The binder covered a surface of the target, a bacterial nucleotidyltransferase domain-containing protein, that was built from an arginine-rich helix and the strands and loop beside it. The helix also exposed a phenylalanine, a valine and a proline, while the neighbouring strands and loop carried a cluster of aspartates.

Target sequence: MAEKRTSIKKIAQTYVAALKKSHIHVLKAYLFGSYAQHRFSENSDIDIAIVSNDFSGNRFSDRRLIVPLRRSIDKRIDPLPYRPEDFNESDPLVSAILKTGIQIDQ

Starting binder, a 90-residue minibinder: MSEAEELKVEFKRLLSEIKRLMREQGASEDDVDHVAQTLERFIRKNKNNPKRTKILLRIMRELIVAVRKSLEAFFAVMRKHIDYLLAYSQ

The two are predicted to dock like this:
């Protein structure tokens, strides 16, 4: 499982790089959910929060831009887009991400 | 076959139909992929919750009715339900 977590972090870094190549200016990115909390199974999703001013704040539209990019990397990736002003501790999920998530270096 | 297996079989059938109909209406493969990922994640996160799975199947049937009319109608139904789908897939 430790090997799997190291591989998952590398997968997340690759995805962030792909977003940047697709002209999404990534301010911050966090791995969260089961892989960040060591509660994953073999088929667990790779949850990645992406913070960018390029997002509109509409989750359907914003996911439409970034979900398909995962296909060439790892289909388990599930990106969660945030505008910077929405990425704050008043949102319980963001609070959890900030407490237990793993920041992805860019 | 158990109830869970029947629901999974029905999910796969409805998803296949949604993808086919979206393509018939001219949807891009990116849009097909995004929709499929959203629905597949929901079923995975709720595999032990038949009530939520049945809600998903009802939404998928609504999507099928809509896509037969147009992609615009299809995406309107997706937008109507997206907050529910994402909230219960976390």
């Amino acid at each position: 499982m430790a090997e799997k977590r190291t591989s998952i972090k590398k997968i997340a870094q690759t995805y962030v790089a792909a977003l940047k190549k697709s002209h999404i200016h990534v301010l911050k990115a966090y791995l969260f959910g089961s892989y960040a909390q060591h509660r994953f199974s073999e088929n667990s999703d790779i949850d990645i929060a992406i913070v960018s001013n390029d997002f509109s704040g509409n989750r359907f539209s914003d996911r439409r831009l970034i979900v398909p990019l995962r296909r060439s990397i790892d289909k388990r990736i599930d990106p969660l887009p945030y505008r910077p002003e929405d990425f704050n501790e008043s949102d319980p999920l963001v609070s959890a991400i900030l407490k237990t998530g793993i920041q992805i270096d860019q | 076959m158990s109830e869970a297996e029947e629901l999974k079989v029905e999910f796969k059938r409805l998803l296949s139909e949604i993808k086919r109909l979206m393509r018939e209406q001219g949807a891009s493969e990116d849009d097909v992929d995004h929709v499929a990922q959203t629905l597949e994640r929901f079923i995975r996160k709720n595999k032990n919750n038949p009530k939520r799975t049945k809600i998903l199947l009802r939404i998928m049937r609504e999507l099928i009715v809509a896509v037969r009319k147009s992609l615009e109608a299809f995406f309107a139904v997706m937008r109507k339900h997206i907050d529910y789908l994402l909230a219960y897939s976390q």

The binder's second helix ran along the target helix and reached the aspartates, and its fourth helix lay against target Arg59, Phe60 and Arg63. All structures here were computer models, and every effect on binding was predicted from them rather than measured. Each candidate carried one mutation and was compared with the baseline, the best design up to that point.

The L86V change seemed to help predicted binding. Binder Leu86, near the end of the fourth helix, had packed against target Arg59 and Arg63, and the shorter valine kept both partners. Binder Ile82 now also reached target Arg59, and binder Gln90 met target Leu93. The smaller side chain may have let this end of the helix settle more closely. This candidate became the baseline.

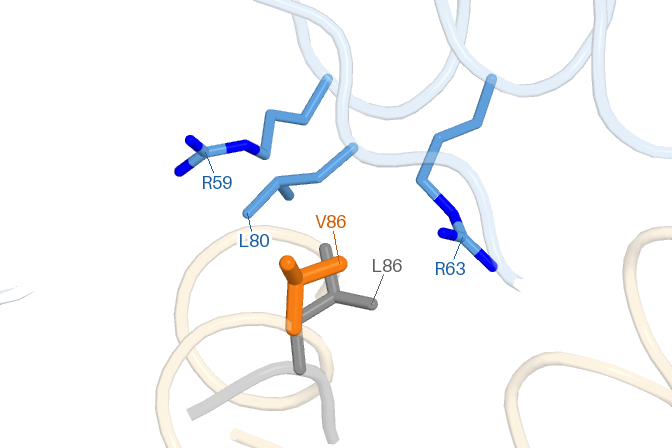
L86V beside target Arg59, Arg63 and Leu80, with the old side chain in gray, the new one in orange and target residues in blue. These views use one predicted model apiece and draw its polar contacts as dashes; the text goes by what most predictions agree on, which may be fewer bonds.

I82S was likely a wash. Binder Ile82, a turn earlier on the same helix, had packed against target Arg59 and Phe60. Serine still touched Phe60 and hydrogen-bonded to the backbone of both, and binder Val86 gained a backbone hydrogen bond to Arg59. Binder Lys45 picked up target Asp47, but binder Arg41 lost its salt bridges to target Asp45 and Asp47 and approached the like-charged target Arg63. The contact with target Leu93 also went. Gains and losses apparently cancelled, and the baseline kept isoleucine.

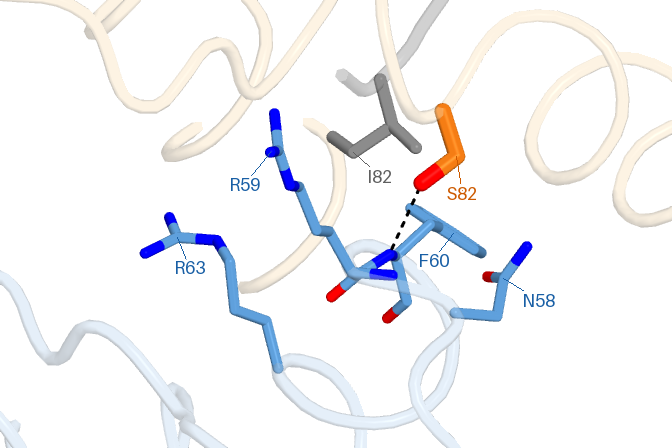
I82S with target Asn58, Arg59, Phe60 and Arg63.

When D30L was introduced, the prediction was much looser binding. Binder Asp30, early in the second helix, had rested on target Pro68 and formed a salt bridge with Arg71. The candidate could not be placed reliably, so its contacts were unknown. Leucine might suit a proline surface, but it offers arginine no countercharge, which probably mattered more.

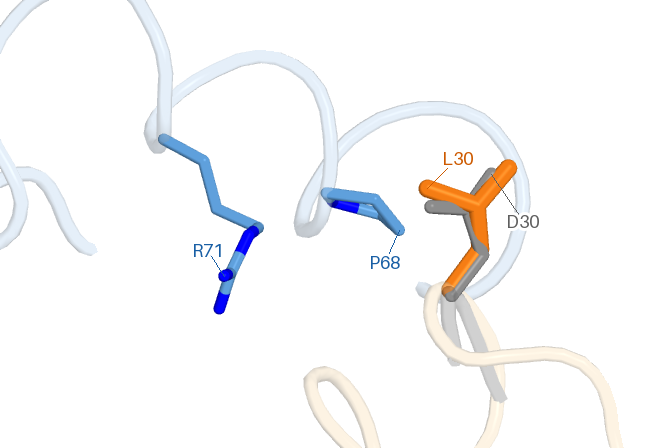
D30L with target Pro68 and Arg71.

The R41L change seemed to hurt badly, leaving no dependable model of the complex. Binder Arg41, further along the second helix, had made salt bridges with target Asp45, Asp47 and Asp78. Arginine spreads its charge over a broad group that can serve several carboxylates at once, whereas leucine would presumably leave them without a partner.

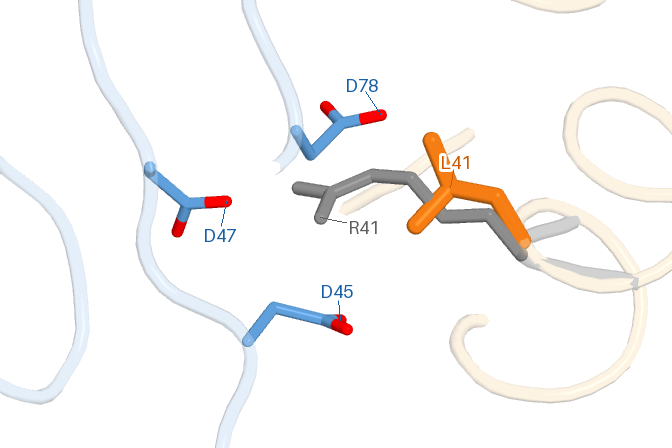
R41L laid onto the earlier design's pose, with target Asp45, Asp47 and Asp78.

I82L was likely a large setback. Unlike the binder's isoleucine, leucine packed against target Phe60 without reaching Arg59. The second helix was affected too: binder His34 gained a hydrogen bond to the Phe60 backbone but lost its packing on target Val67, and binder Asp33 no longer packed against target Arg71. Binder Arg41 lost target Asp45 and came near target Arg63. Since the two side chains are isomers, this suggested that shape at position 82 influenced how the whole binder sat.

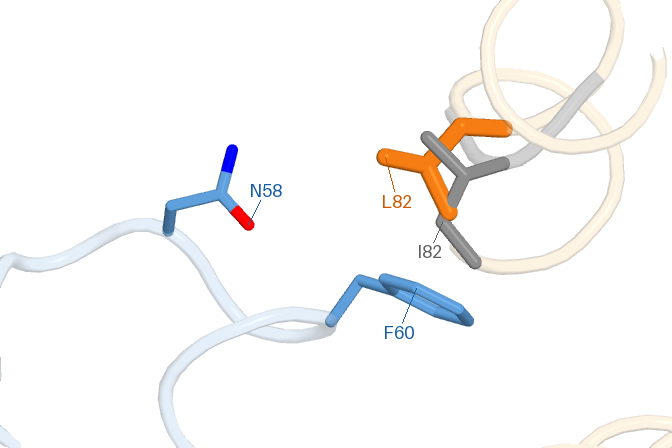
I82L with target Asn58 and Phe60, the old binder laid onto the new pose.

With E29R, the modelled binding became far looser, and no trustworthy pose emerged. Binder Glu29, on the second helix, had only grazed target Arg71, so its contacts did little to explain the size of the effect. Giving up a negative charge near the target's arginines was one possible cause, and adding a positive one may have compounded it.

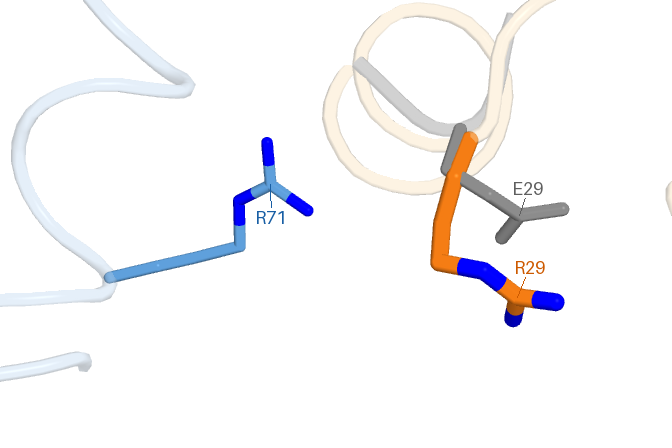
E29R laid onto the earlier design's pose, with target Arg71.

The R41E change appeared to do severe harm to predicted binding. It put a carboxylate where the binder's arginine had paired with target Asp45, Asp47 and Asp78. No convincing complex was found. The salt bridges could not have survived, and repulsion from the acidic cluster was a plausible added cost.

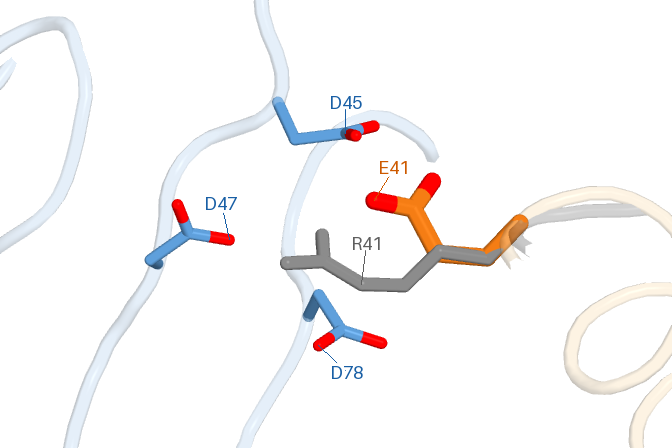
R41E laid onto the earlier design's pose, with target Asp45, Asp47 and Asp78.

R44M was probably a major step back, with the binder's placement left uncertain. Binder Arg44, one turn beyond Arg41, had formed a salt bridge with Asp45 in the target's loop. Methionine is similarly long and flexible, but its uncharged thioether was presumably a poor partner for an aspartate.

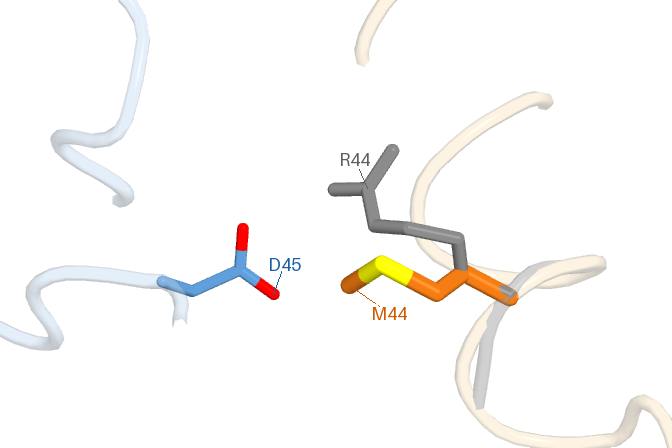
R44M laid onto the earlier design's pose, with target Asp45.

Introducing I82F gave looser binding in the model. The ring kept isoleucine's packing on target Arg59 and Phe60 and added Arg63. However, that target arginine lost its hydrogen bond with binder Thr38 and its packing with binder Val86, and binder Lys45 lost its salt bridge to target Asp45. The extra bulk seemed to win a contact at the expense of those around it.

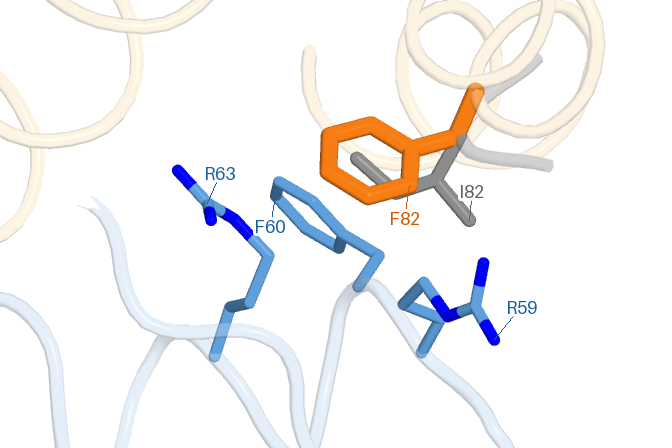
I82F with target Arg59, Phe60 and Arg63.

The F75L change seemed to hurt a great deal, and the complex could no longer be modelled with confidence. Binder Phe75 had packed against target Phe60, alongside Met78, Arg79 and Ile82 of the binder's fourth helix. Leucine remains hydrophobic, but it may have lacked the reach and flat face needed to meet the target's ring.

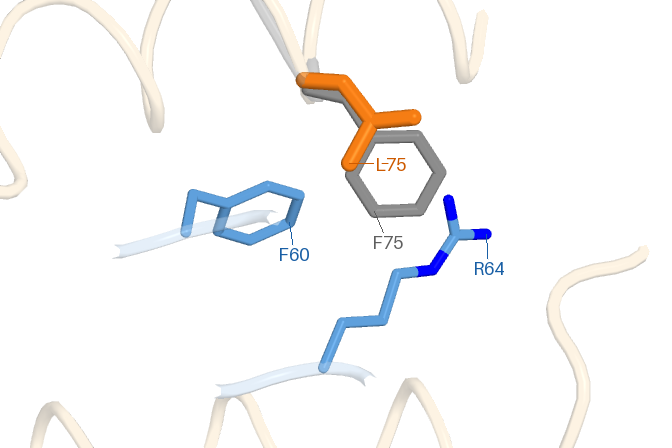
F75L laid onto the earlier design's pose, with target Phe60 and Arg64.

R44Q was likely a serious setback and produced no reliable pose. Glutamine can donate hydrogen bonds, so in principle it could have kept some link to target Asp45. It is shorter than the binder's arginine and neutral, however, and polarity alone apparently could not replace the salt bridge.

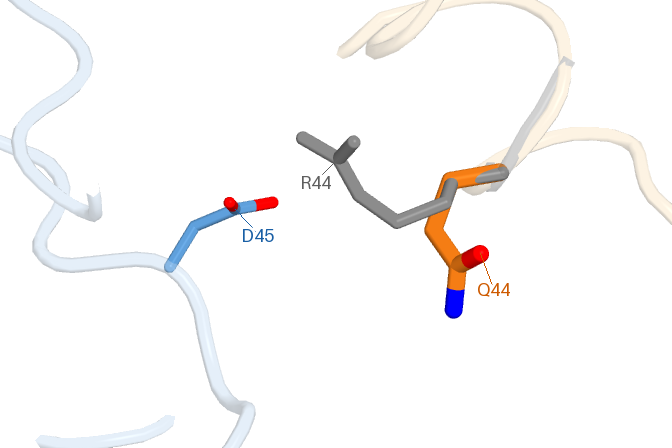
R44Q laid onto the earlier design's pose, with target Asp45.

Once D83E was introduced, binding was predicted to loosen sharply. Binder Asp83, on the fourth helix, had made only marginal contact with target Arg59, and glutamate kept the charge while adding one methylene. There was no credible pose to inspect, and the old contacts did not explain why so mild a mutation cost so much.

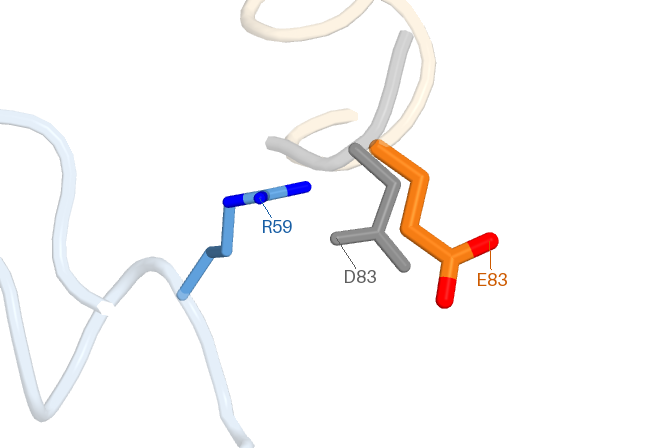
D83E laid onto the earlier design's pose, with target Arg59.

The F75I change looked very damaging in the prediction, again without a settled binding position. Isoleucine branches close to the backbone and would be poorly placed to cover target Phe60 as the binder's ring had. Together with F75L, this suggested that the site needed aromatic size or shape as well as hydrophobicity.

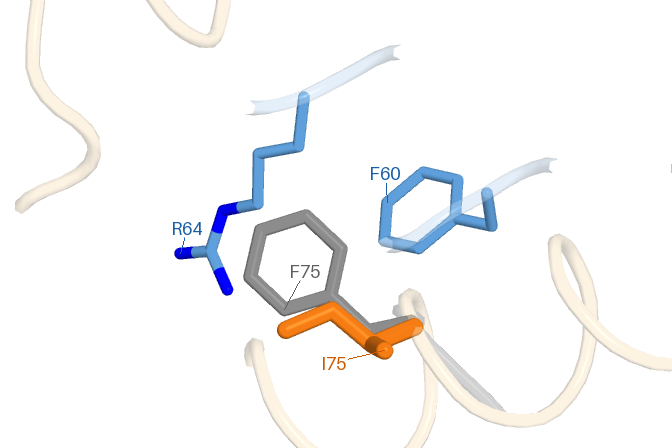
F75I laid onto the earlier design's pose, with target Phe60 and Arg64.

R41V was likely a heavy loss, and its interface could not be established. Valine is short and nonpolar, with no way to reproduce the binder arginine's salt bridges to target Asp45, Asp47 and Asp78. Like leucine and glutamate, it removed the positive charge facing that cluster, the simplest explanation for their shared result.

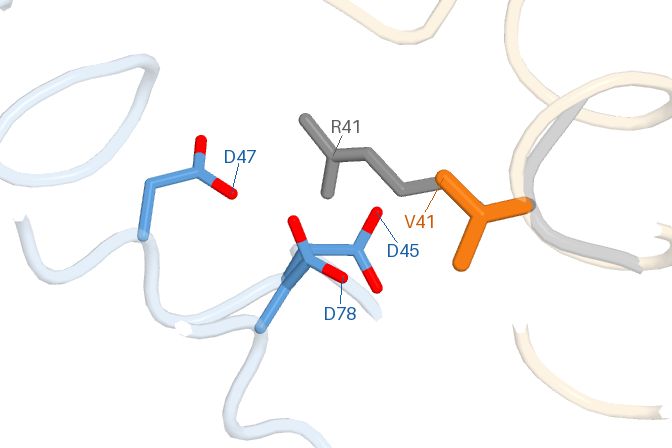
R41V laid onto the earlier design's pose, with target Asp45, Asp47 and Asp78.

With R44K in place, the expected binding was far looser. Lysine preserved the positive charge that binder Arg44 had offered target Asp45, yet the pose was still unreliable. Charge alone therefore did not account for the results at this position. Arginine's reach and its flat, hydrogen-bonding guanidinium group may have been what methionine, glutamine and lysine all lacked.

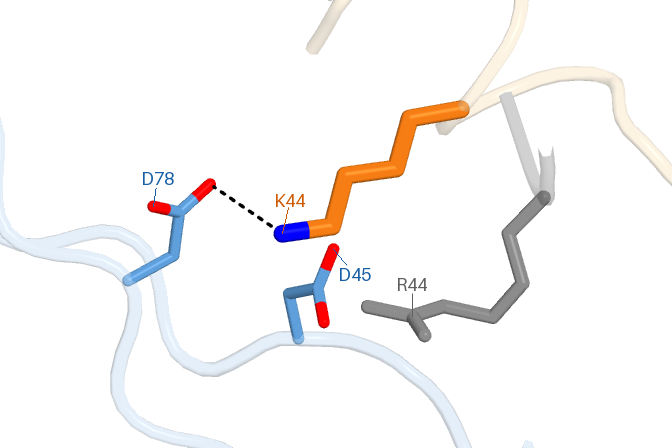
R44K with target Asp45 and Asp78.

The Q37E change seemed to hurt predicted binding severely, leaving the fit in doubt. Binder Gln37, in the middle of the second helix, had hydrogen-bonded to target Arg63 and Asp78 and packed against Val67 and Arg70. Glutamate has nearly the same shape and might have suited the arginines. But it normally cannot donate a hydrogen bond, and it probably clashed in charge with Asp78.

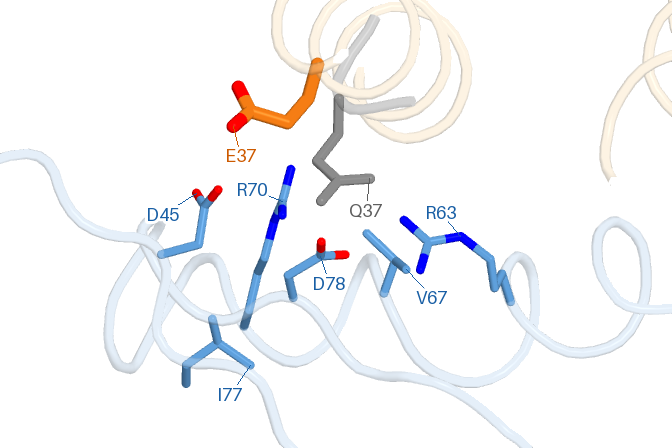
Q37E with target Asp45, Arg63, Val67, Arg70, Ile77 and Asp78.

I82W was likely a steep setback. Tryptophan brought the largest side chain to the spot where binder Ile82 had fitted against target Arg59 and Phe60, and no dependable complex resulted. With serine tolerated and leucine and phenylalanine disfavored, the space appeared to have little room for bulk further from the binder's backbone.

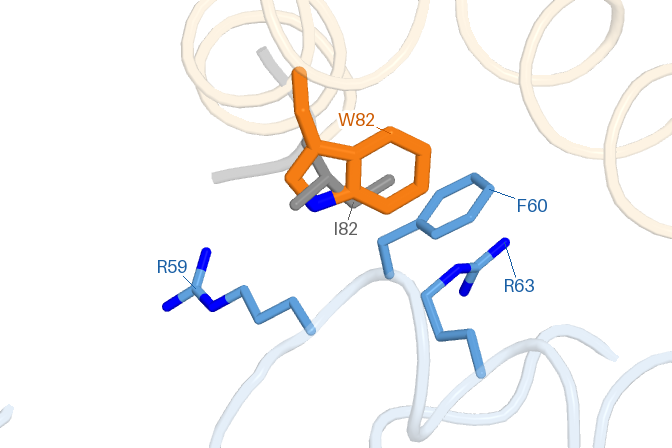
I82W with target Arg59, Phe60 and Arg63.

Introducing E29M led to much looser computed binding and an unresolved pose. Methionine added no positive charge, so repulsion could not be the whole story at this position. Both replacements removed the binder's glutamate, which may have contributed longer-range attraction or helix stability, although its faint contact with target Arg71 left the cause open.

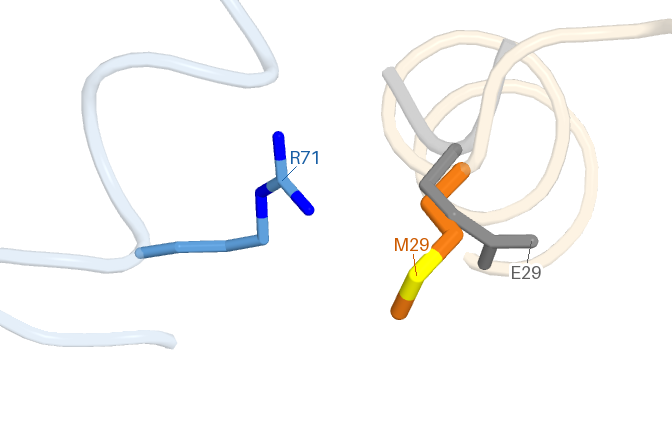
E29M laid onto the earlier design's pose, with target Arg71.

The Q37H change seemed to help predicted binding. Histidine kept glutamine's packing on target Val67 and Arg70 and its hydrogen bond to Asp78, while exchanging the hydrogen bond to Arg63 for one to Arg70. On the fourth helix, binder Asp83 gained a salt bridge with target Arg59. Like glutamine, and unlike glutamate, neutral histidine can both donate and accept hydrogen bonds, which plausibly suited a site between an acid and a base. This candidate became the baseline.

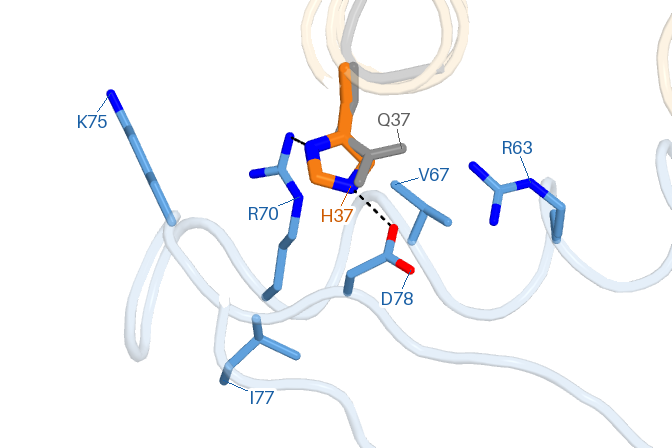
Q37H with target Arg63, Val67, Arg70, Lys75, Ile77 and Asp78.

The best design overall carried L86V and Q37H. It had a confidently modelled interface and was predicted to bind far better than the starting design.

Final binder: MSEAEELKVEFKRLLSEIKRLMREQGASEDDVDHVAHTLERFIRKNKNNPKRTKILLRIMRELIVAVRKSLEAFFAVMRKHIDYLVAYSQ

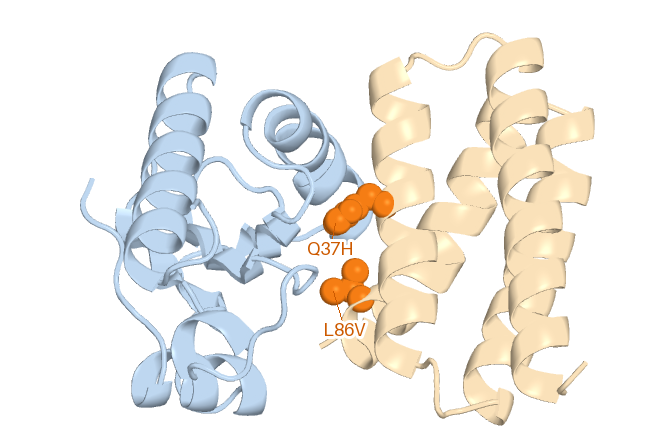
The whole final complex, with the target in pale blue, the binder in pale orange and the side chains changed by L86V and Q37H as orange spheres.

The predictions favored a binder whose second helix matched the target's charges from end to end. That meant acids at binder positions 29 and 30 near target Arg71, and arginines at 41 and 44 facing the target's aspartates, where even lysine at 44 fell short. Between them, position 37 did best with histidine, which bridged target Arg70 and Asp78. Binder Asp31, Asp33, His34 and Thr38 also held the target helix, but were never varied.

On the fourth helix, the predictions favored an aromatic ring at 75 against target Phe60, isoleucine or a small serine at 82, the short aspartate at 83 beside target Arg59, and a compact valine at 86. They disfavored hydrophobic replacements for the charged residues, acids near target Asp78, and leucine or aromatic bulk at 82. Conservative substitutions and lightly touching positions could not be assumed safe on this surface.